# Side-chain substitutions in a nanobody against an acyl carrier protein

The target is an acyl carrier protein from Eubacteriales.

Target sequence: MDERKLLEIIAEFTNYDADQLEPDMHFVDDLGIDSLDLAQIILSAESEFDVELEEEVADGIETVGDAIELLKAKLEEQE

Starting nanobody, numbered sequentially along the chain: QVQLVESGGGLVQPGGSLRLSCAASGSGVRIRFFGWYRQAPGEQRESVASMLSPAYIDYADSVKGRFTISRDNAKNTVALQMNSLKPEDTAVYYCHALTLAGGEIFHYWGQGTQVTVSS

Predicted structure:
Amino acid sequence: MDERKLLEIIAEFTNYDADQLEPDMHFVDDLGIDSLDLAQIILSAESEFDVELEEEVADGIETVGDAIELLKAKLEEQE
Amino acid sequence: QVQLVESGGGLVQPGGSLRLSCAASGSGVRIRFFGWYRQAPGEQRESVASMLSPAYIDYADSVKGRFTISRDNAKNTVALQMNSLKPEDTAVYYCHALTLAGGEIFHYWGQGTQVTVSS
């Protein structure tokens, strides 16, 4: 899984570069990402990684690390 | 293509309530995100409420505590319960939806429904 690509997608909605994102950063409290931003991140990840994420996927992610682990698990599931 | 149809607008007195509804229809398209925007004459369109999931709901400060967004995924509908309405809430309210189709992200907008708060 190209974790770097996911970080680049997330960074586009923040004031950080992809290199500055840490797994324990919270989307809302640390990165200032609102629900529209997160929706676009999810859709961009679906497009980039050619996956279909669960409708309730957002409920399982609060931090950058959550997003990484969820995407990893999804990609392994499709193999 | 997704089509969004709003309903529930109208004329109401200050302090009153209205419930807006938006139905999404379209072949083979999952709606990831719903939002409500509004635009008063001569103003820019502004976000009112949006919902990605029960854990990710946003409200404009001016409506917080008075408006409640909800969605029914089985019916692909979103609603906006508007309580304690003020003249400042007078606007055309638009339903907004976000989806992925063919690897591209699409924004869809309804035609709008007029809400008028006046005595």

All structures and binding outcomes here are in silico predictions, not measurements.

1. What does G28S do in the nanobody's CDR1? Result: The mutant ranks about the same, so the parent sequence stays. Neither glycine nor serine makes lasting contact with the target, which probably leaves the added hydroxyl with nothing to do.

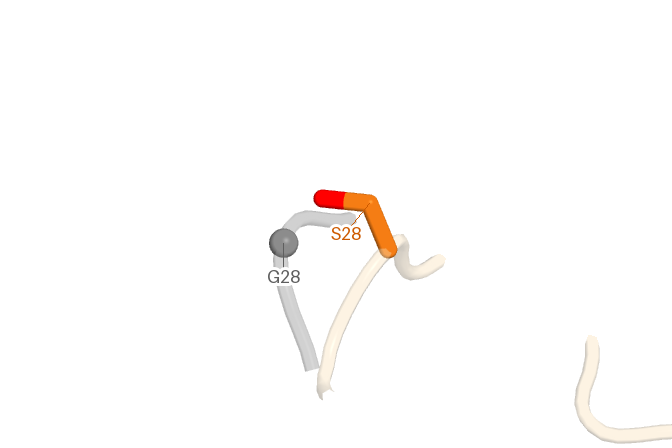
G28S, with no target residue near enough to draw; close-ups show the old side chain in gray, the new in orange and target residues in blue. Throughout, dashed lines are the polar contacts of just the one model drawn; some don't hold up in repeat predictions, and the text doesn't count them.

2. How does L100F fare in CDR3? Result: The predicted effect is negative, and leucine is kept. L100 rests against the target's helical E46 and S47, and phenylalanine retains both while adding L43. The contacts do not explain the drop, though a rigid ring may fit this surface less comfortably.

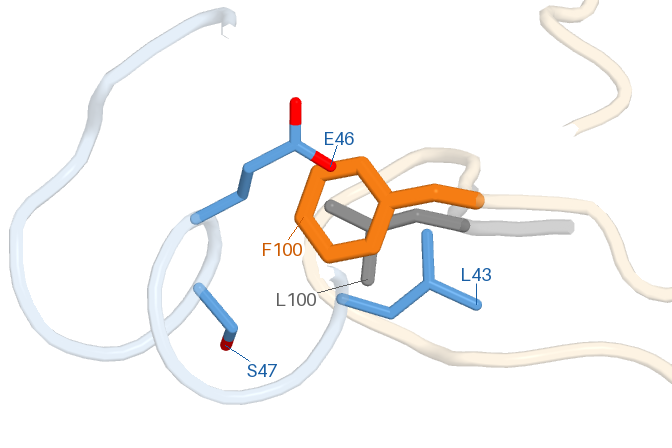
L100F beside target residues L43, E46 and S47.

3. What happens with S53Q in CDR2? Result: This mutant ranks lower and is set aside. Serine hydrogen-bonds to the target's D59, whereas glutamine only grazes target E54 and V57. The whole nanobody shifts, and its R30 trades a salt bridge with target E46 for one with E54. The longer side chain seems unable to reproduce serine's short-range bond.

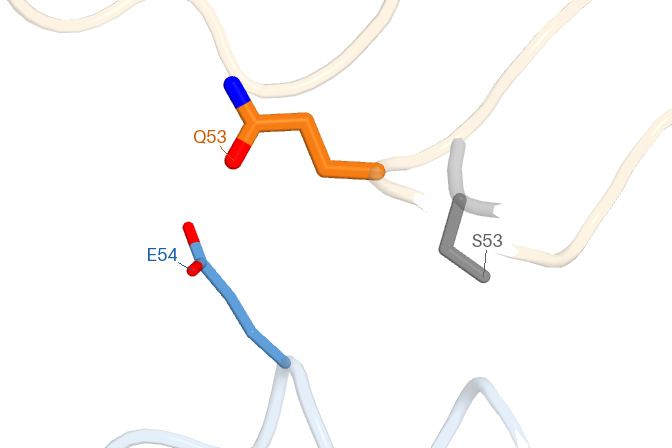
S53Q near target E54, with the old binder laid onto the new pose.

4. Next door in CDR2, what is the effect of P54K? Result: The calculation favors it, and the mutant becomes the parent sequence. Proline and lysine both just brush the target's D59. Elsewhere, the backbone of nanobody Y56 gains a hydrogen bond to target S35, while nanobody S50 loses its bond to S35 and R71 its salt bridge with target E55. No direct contact accounts for the gain; a positive charge near an acidic surface, or a freer loop, might.

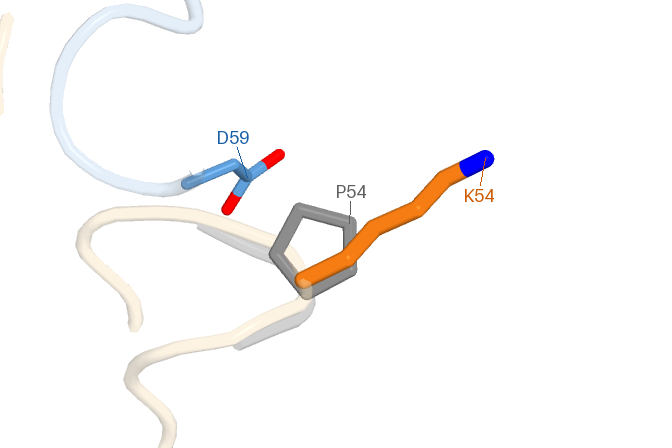
P54K beside target D59.

5. How does L52H, also in CDR2, compare? Result: It ranks far worse, so leucine stays. L52 lies on a nonpolar patch formed by the target's helical L38, A39, I42 and A58. Histidine holds only A39 and I42, and the backbones of nanobody A55 and Y56 lose hydrogen bonds to the target. A polar ring is probably a poor cover for this greasy patch.

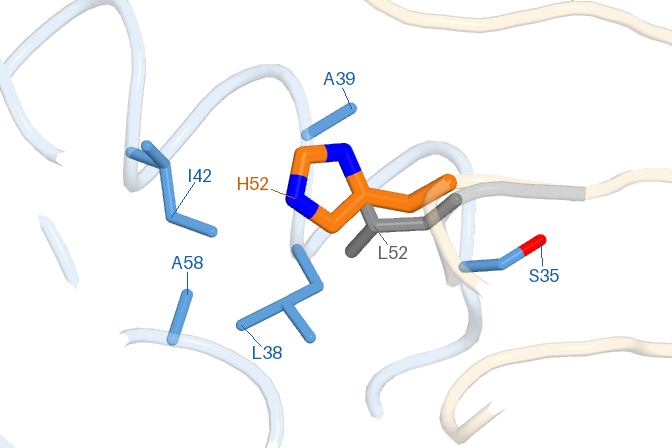
L52H among target residues S35, L38, A39, I42 and A58.

6. What comes of exchanging CDR2 aromatics with Y56W? Result: The predicted effect is positive, and W56 joins K54 in the parent sequence. Tyrosine packs against target L38 and A58 and hydrogen-bonds to the backbone of I61. Tryptophan preserves these contacts, extends its packing to target F27, V28, D34 and S35, and bonds to the A58 backbone too. The broader indole appears to fill this largely hydrophobic site more completely.

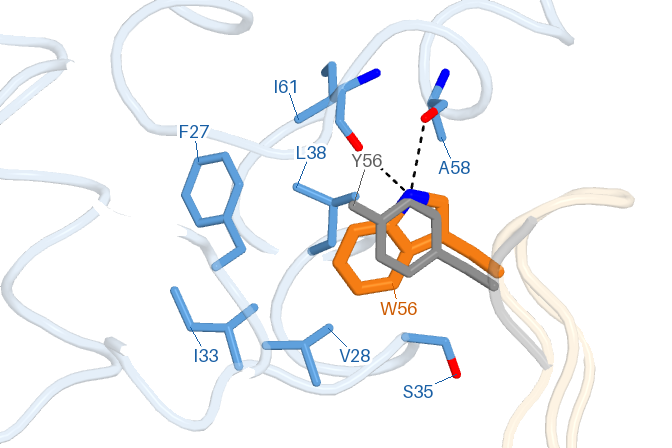
Y56W with target residues including F27, V28, L38, A58 and I61.

7. What does L100F do in CDR3 now that K54 and W56 are present? Result: Again it ranks worse and is dropped. Leucine here only skims target L43, E46 and S47. Phenylalanine presses against L43 and S47, but the backbone of nanobody G103 loses its hydrogen bond to S47. The ring may be crowding its own loop.

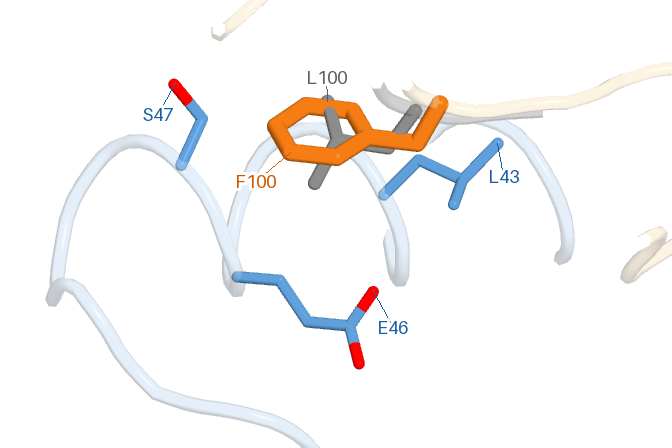
L100F next to target L43, E46 and S47.

8. Back in CDR2, how does L52W perform? Result: The mutant ranks higher and becomes the parent sequence. Leucine in this background contacts target L38, A39 and A58. Tryptophan gives up A58 but reaches I42, L43 and E55, and hydrogen-bonds to the E55 backbone. Nanobody R30 and R32 gain salt bridges with target E54 and E55 respectively, although W56 loses its bond to target I61. Unlike histidine, tryptophan offers a wide nonpolar face along with its NH group, which likely suits a hydrophobic patch with a polar rim.

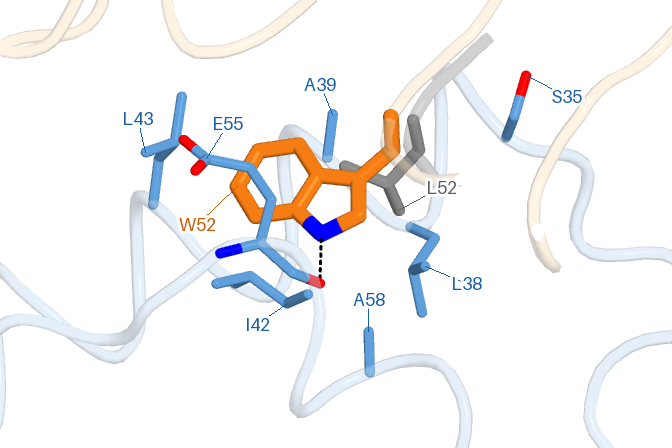
L52W among target residues including L38, A39, I42, L43 and E55.

9. Does T99A in CDR3 change anything? Result: The ranking is essentially level, and threonine is retained. T99 makes glancing contact with target L43, and alanine has no stable partner. Nanobody R30 and L100 also shed some contacts, without apparent cost. The threonine side chain seems to contribute little.

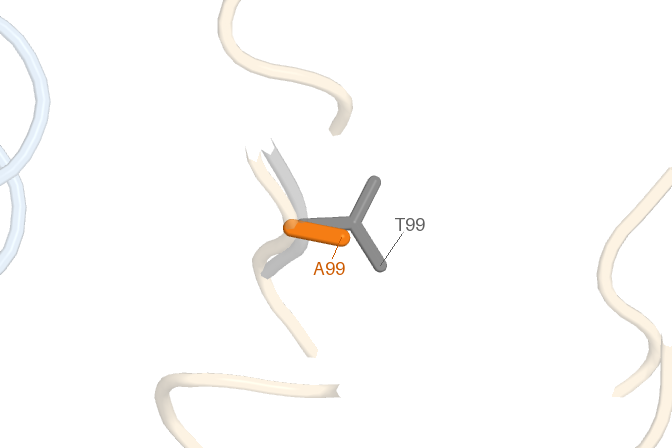
T99A, with no target residue close enough to show.

10. What follows from W52N in CDR2? Result: The substitution is strongly disfavored by the calculation, and tryptophan stays. Asparagine forms hydrogen bonds with target S35 and touches A39 and A58, but abandons L38, I42, L43 and E55. The salt bridges gained alongside W52 also go. Together with histidine, this suggests that polar contacts cannot replace nonpolar coverage here.

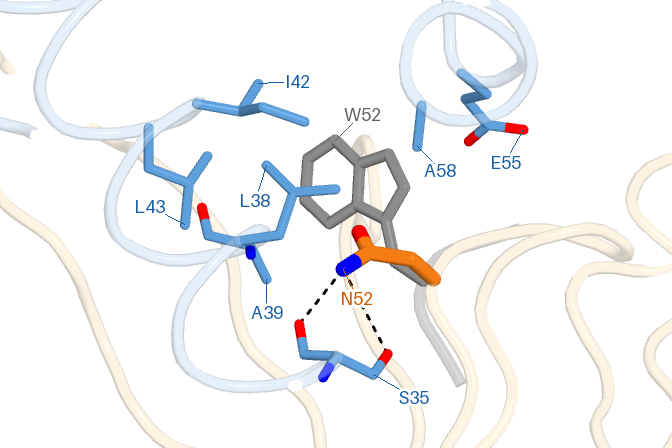
W52N with target residues including S35, L38, A39, I42, L43 and A58.

11. How does the interface respond to R32N in CDR1? Result: The predicted effect is strongly negative, so arginine is kept. R32 lies against target L43, forms salt bridges with E46 and E55, and hydrogen-bonds to the backbone of target L53. Asparagine sustains none of this, and nanobody R30 loses its bridges to target E54 and E55 while picking up E46. Both length and charge probably matter.

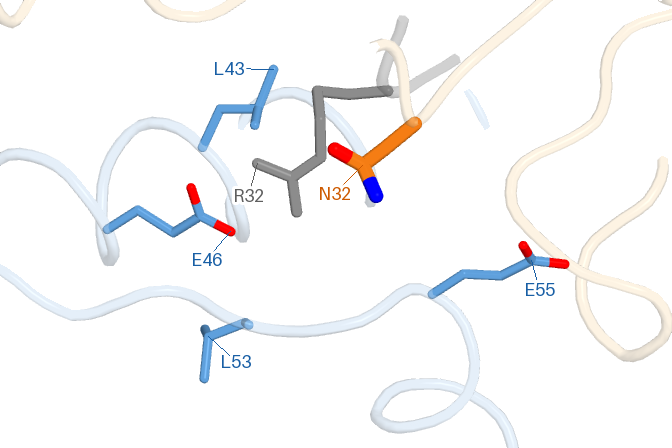
R32N near target L43, E46, L53 and E55.

12. What about L98F in CDR3? Result: It ranks lower than the parent sequence and is not carried forward. Leucine packs against target L43, while phenylalanine also reaches L36, A39 and Q40 along the same helix. The contacts leave the loss unexplained: touching more of the target need not mean a better predicted fit.

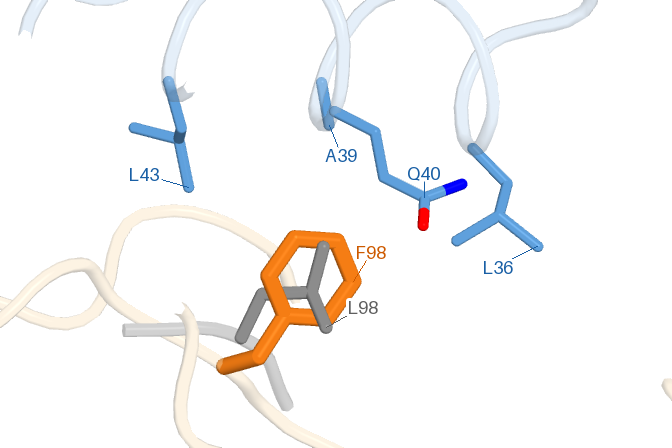
L98F against target L36, A39, Q40 and L43.

13. At the base of CDR3, what does H96R do? Result: The predicted effect is neutral, and histidine remains. A faint contact with target L36 becomes firmer with arginine, but nanobody L98 loses its hold on target L43. These changes may cancel, and the new charge finds no acidic partner.

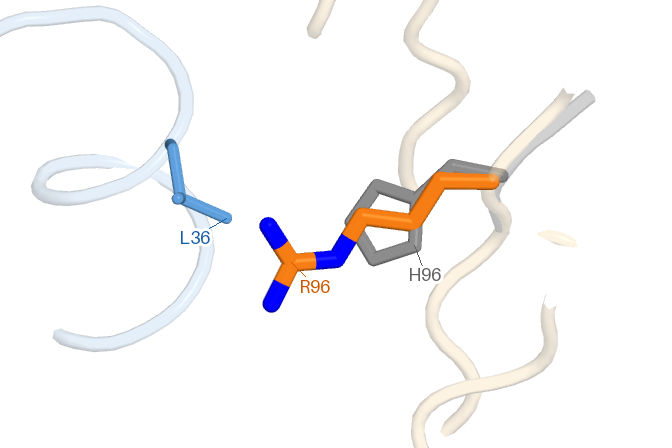
H96R beside target L36.

14. Does swapping acid for amide with D58N matter in CDR2? Result: The calculation shows no real preference, so aspartate stays. D58 sits near the like-charged D34 of the target and hydrogen-bonds to the side chain and backbone of target S35. Asparagine keeps those bonds and removes the charge pairing, suggesting that the repulsion costs little.

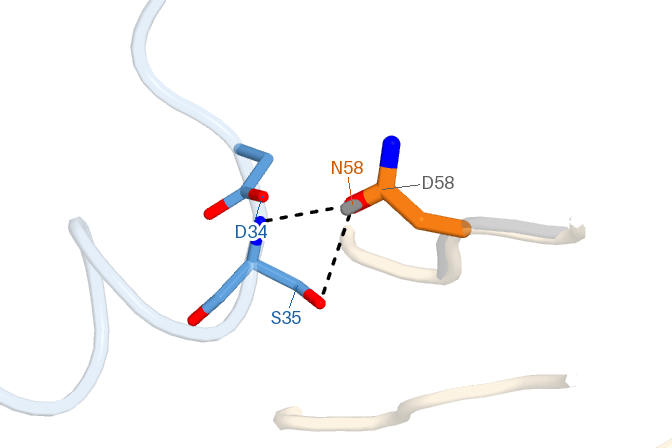
D58N beside target D34 and S35.

15. How does its CDR2 neighbor respond to I57T? Result: The mutant ranks about level, leaving the parent sequence unchanged. Either side chain sits at the fringe of target S35. Nanobody W52, S53 and D58 lose some packing without an evident penalty, and position 57 itself appears peripheral.

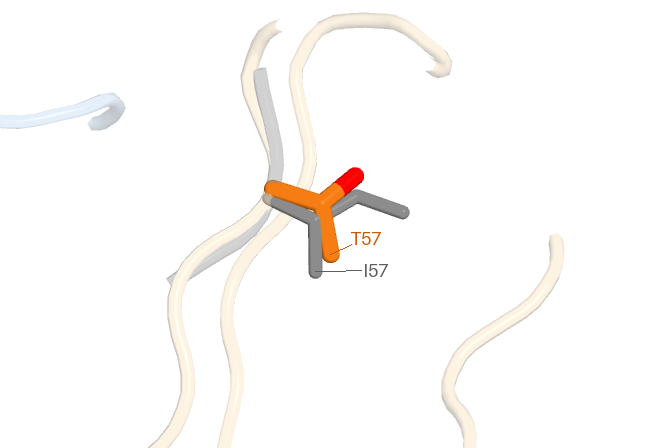
I57T, with no target residue within drawing range.

16. What is the effect of R30T in CDR1? Result: It is disfavored by the calculation, and arginine is retained. R30 forms salt bridges with target E52, E54 and E55 and hydrogen-bonds to the backbone of target L53. Threonine makes no persistent contact, and nanobody R32 loses its bridge to E55. A short, neutral side chain presumably cannot engage this acidic stretch.

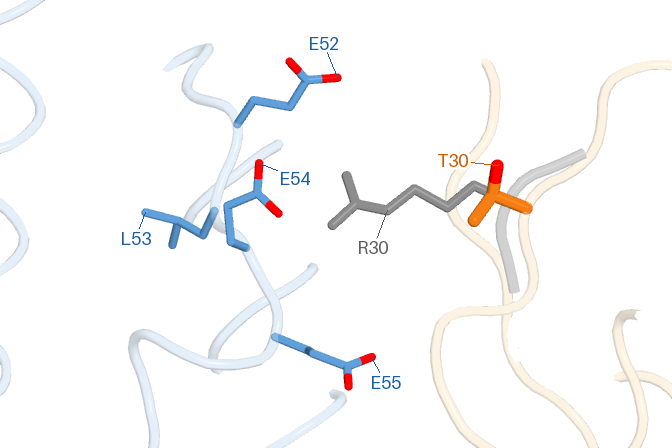
R30T near target E52, L53, E54 and E55.

The best design overall is the mutant from step 8, carrying L52W, P54K and Y56W. It ranks far better than the starting nanobody, and its interface is predicted with confidence.

Final sequence: QVQLVESGGGLVQPGGSLRLSCAASGSGVRIRFFGWYRQAPGEQRESVASMWSKAWIDYADSVKGRFTISRDNAKNTVALQMNSLKPEDTAVYYCHALTLAGGEIFHYWGQGTQVTVSS

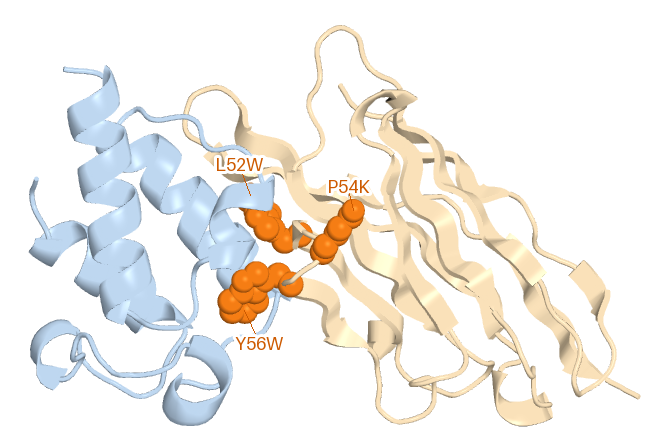
The final complex, with the target in pale blue, the nanobody in pale orange and the substituted side chains as orange spheres.

For this target, the predictions favor large hydrophobic side chains in CDR2 and long positive ones in CDR1. Nanobody W52 covers the target's L38, A39, I42 and L43, while W56 covers V28, L38 and A58. R32 and R30 pair with the target's glutamates at 46, 52, 54 and 55, with R32 the costlier to replace. Serine is preferred to glutamine at nanobody position 53, where it bonds to target D59, and lysine to proline at 54, for less certain reasons.

Nanobody F33 packs against target S35, L36 and A39, and S50 bonds to S35, though neither was varied. Position 58 can bond to S35 as either acid or amide, and positions 28, 57, 96 and 99 tolerate the substitutions tried. The calculations argue against histidine or asparagine at 52, short neutral residues in place of the CDR1 arginines, and phenylalanine at 98 or 100, where leucine is the favored partner for the target's helix around L43.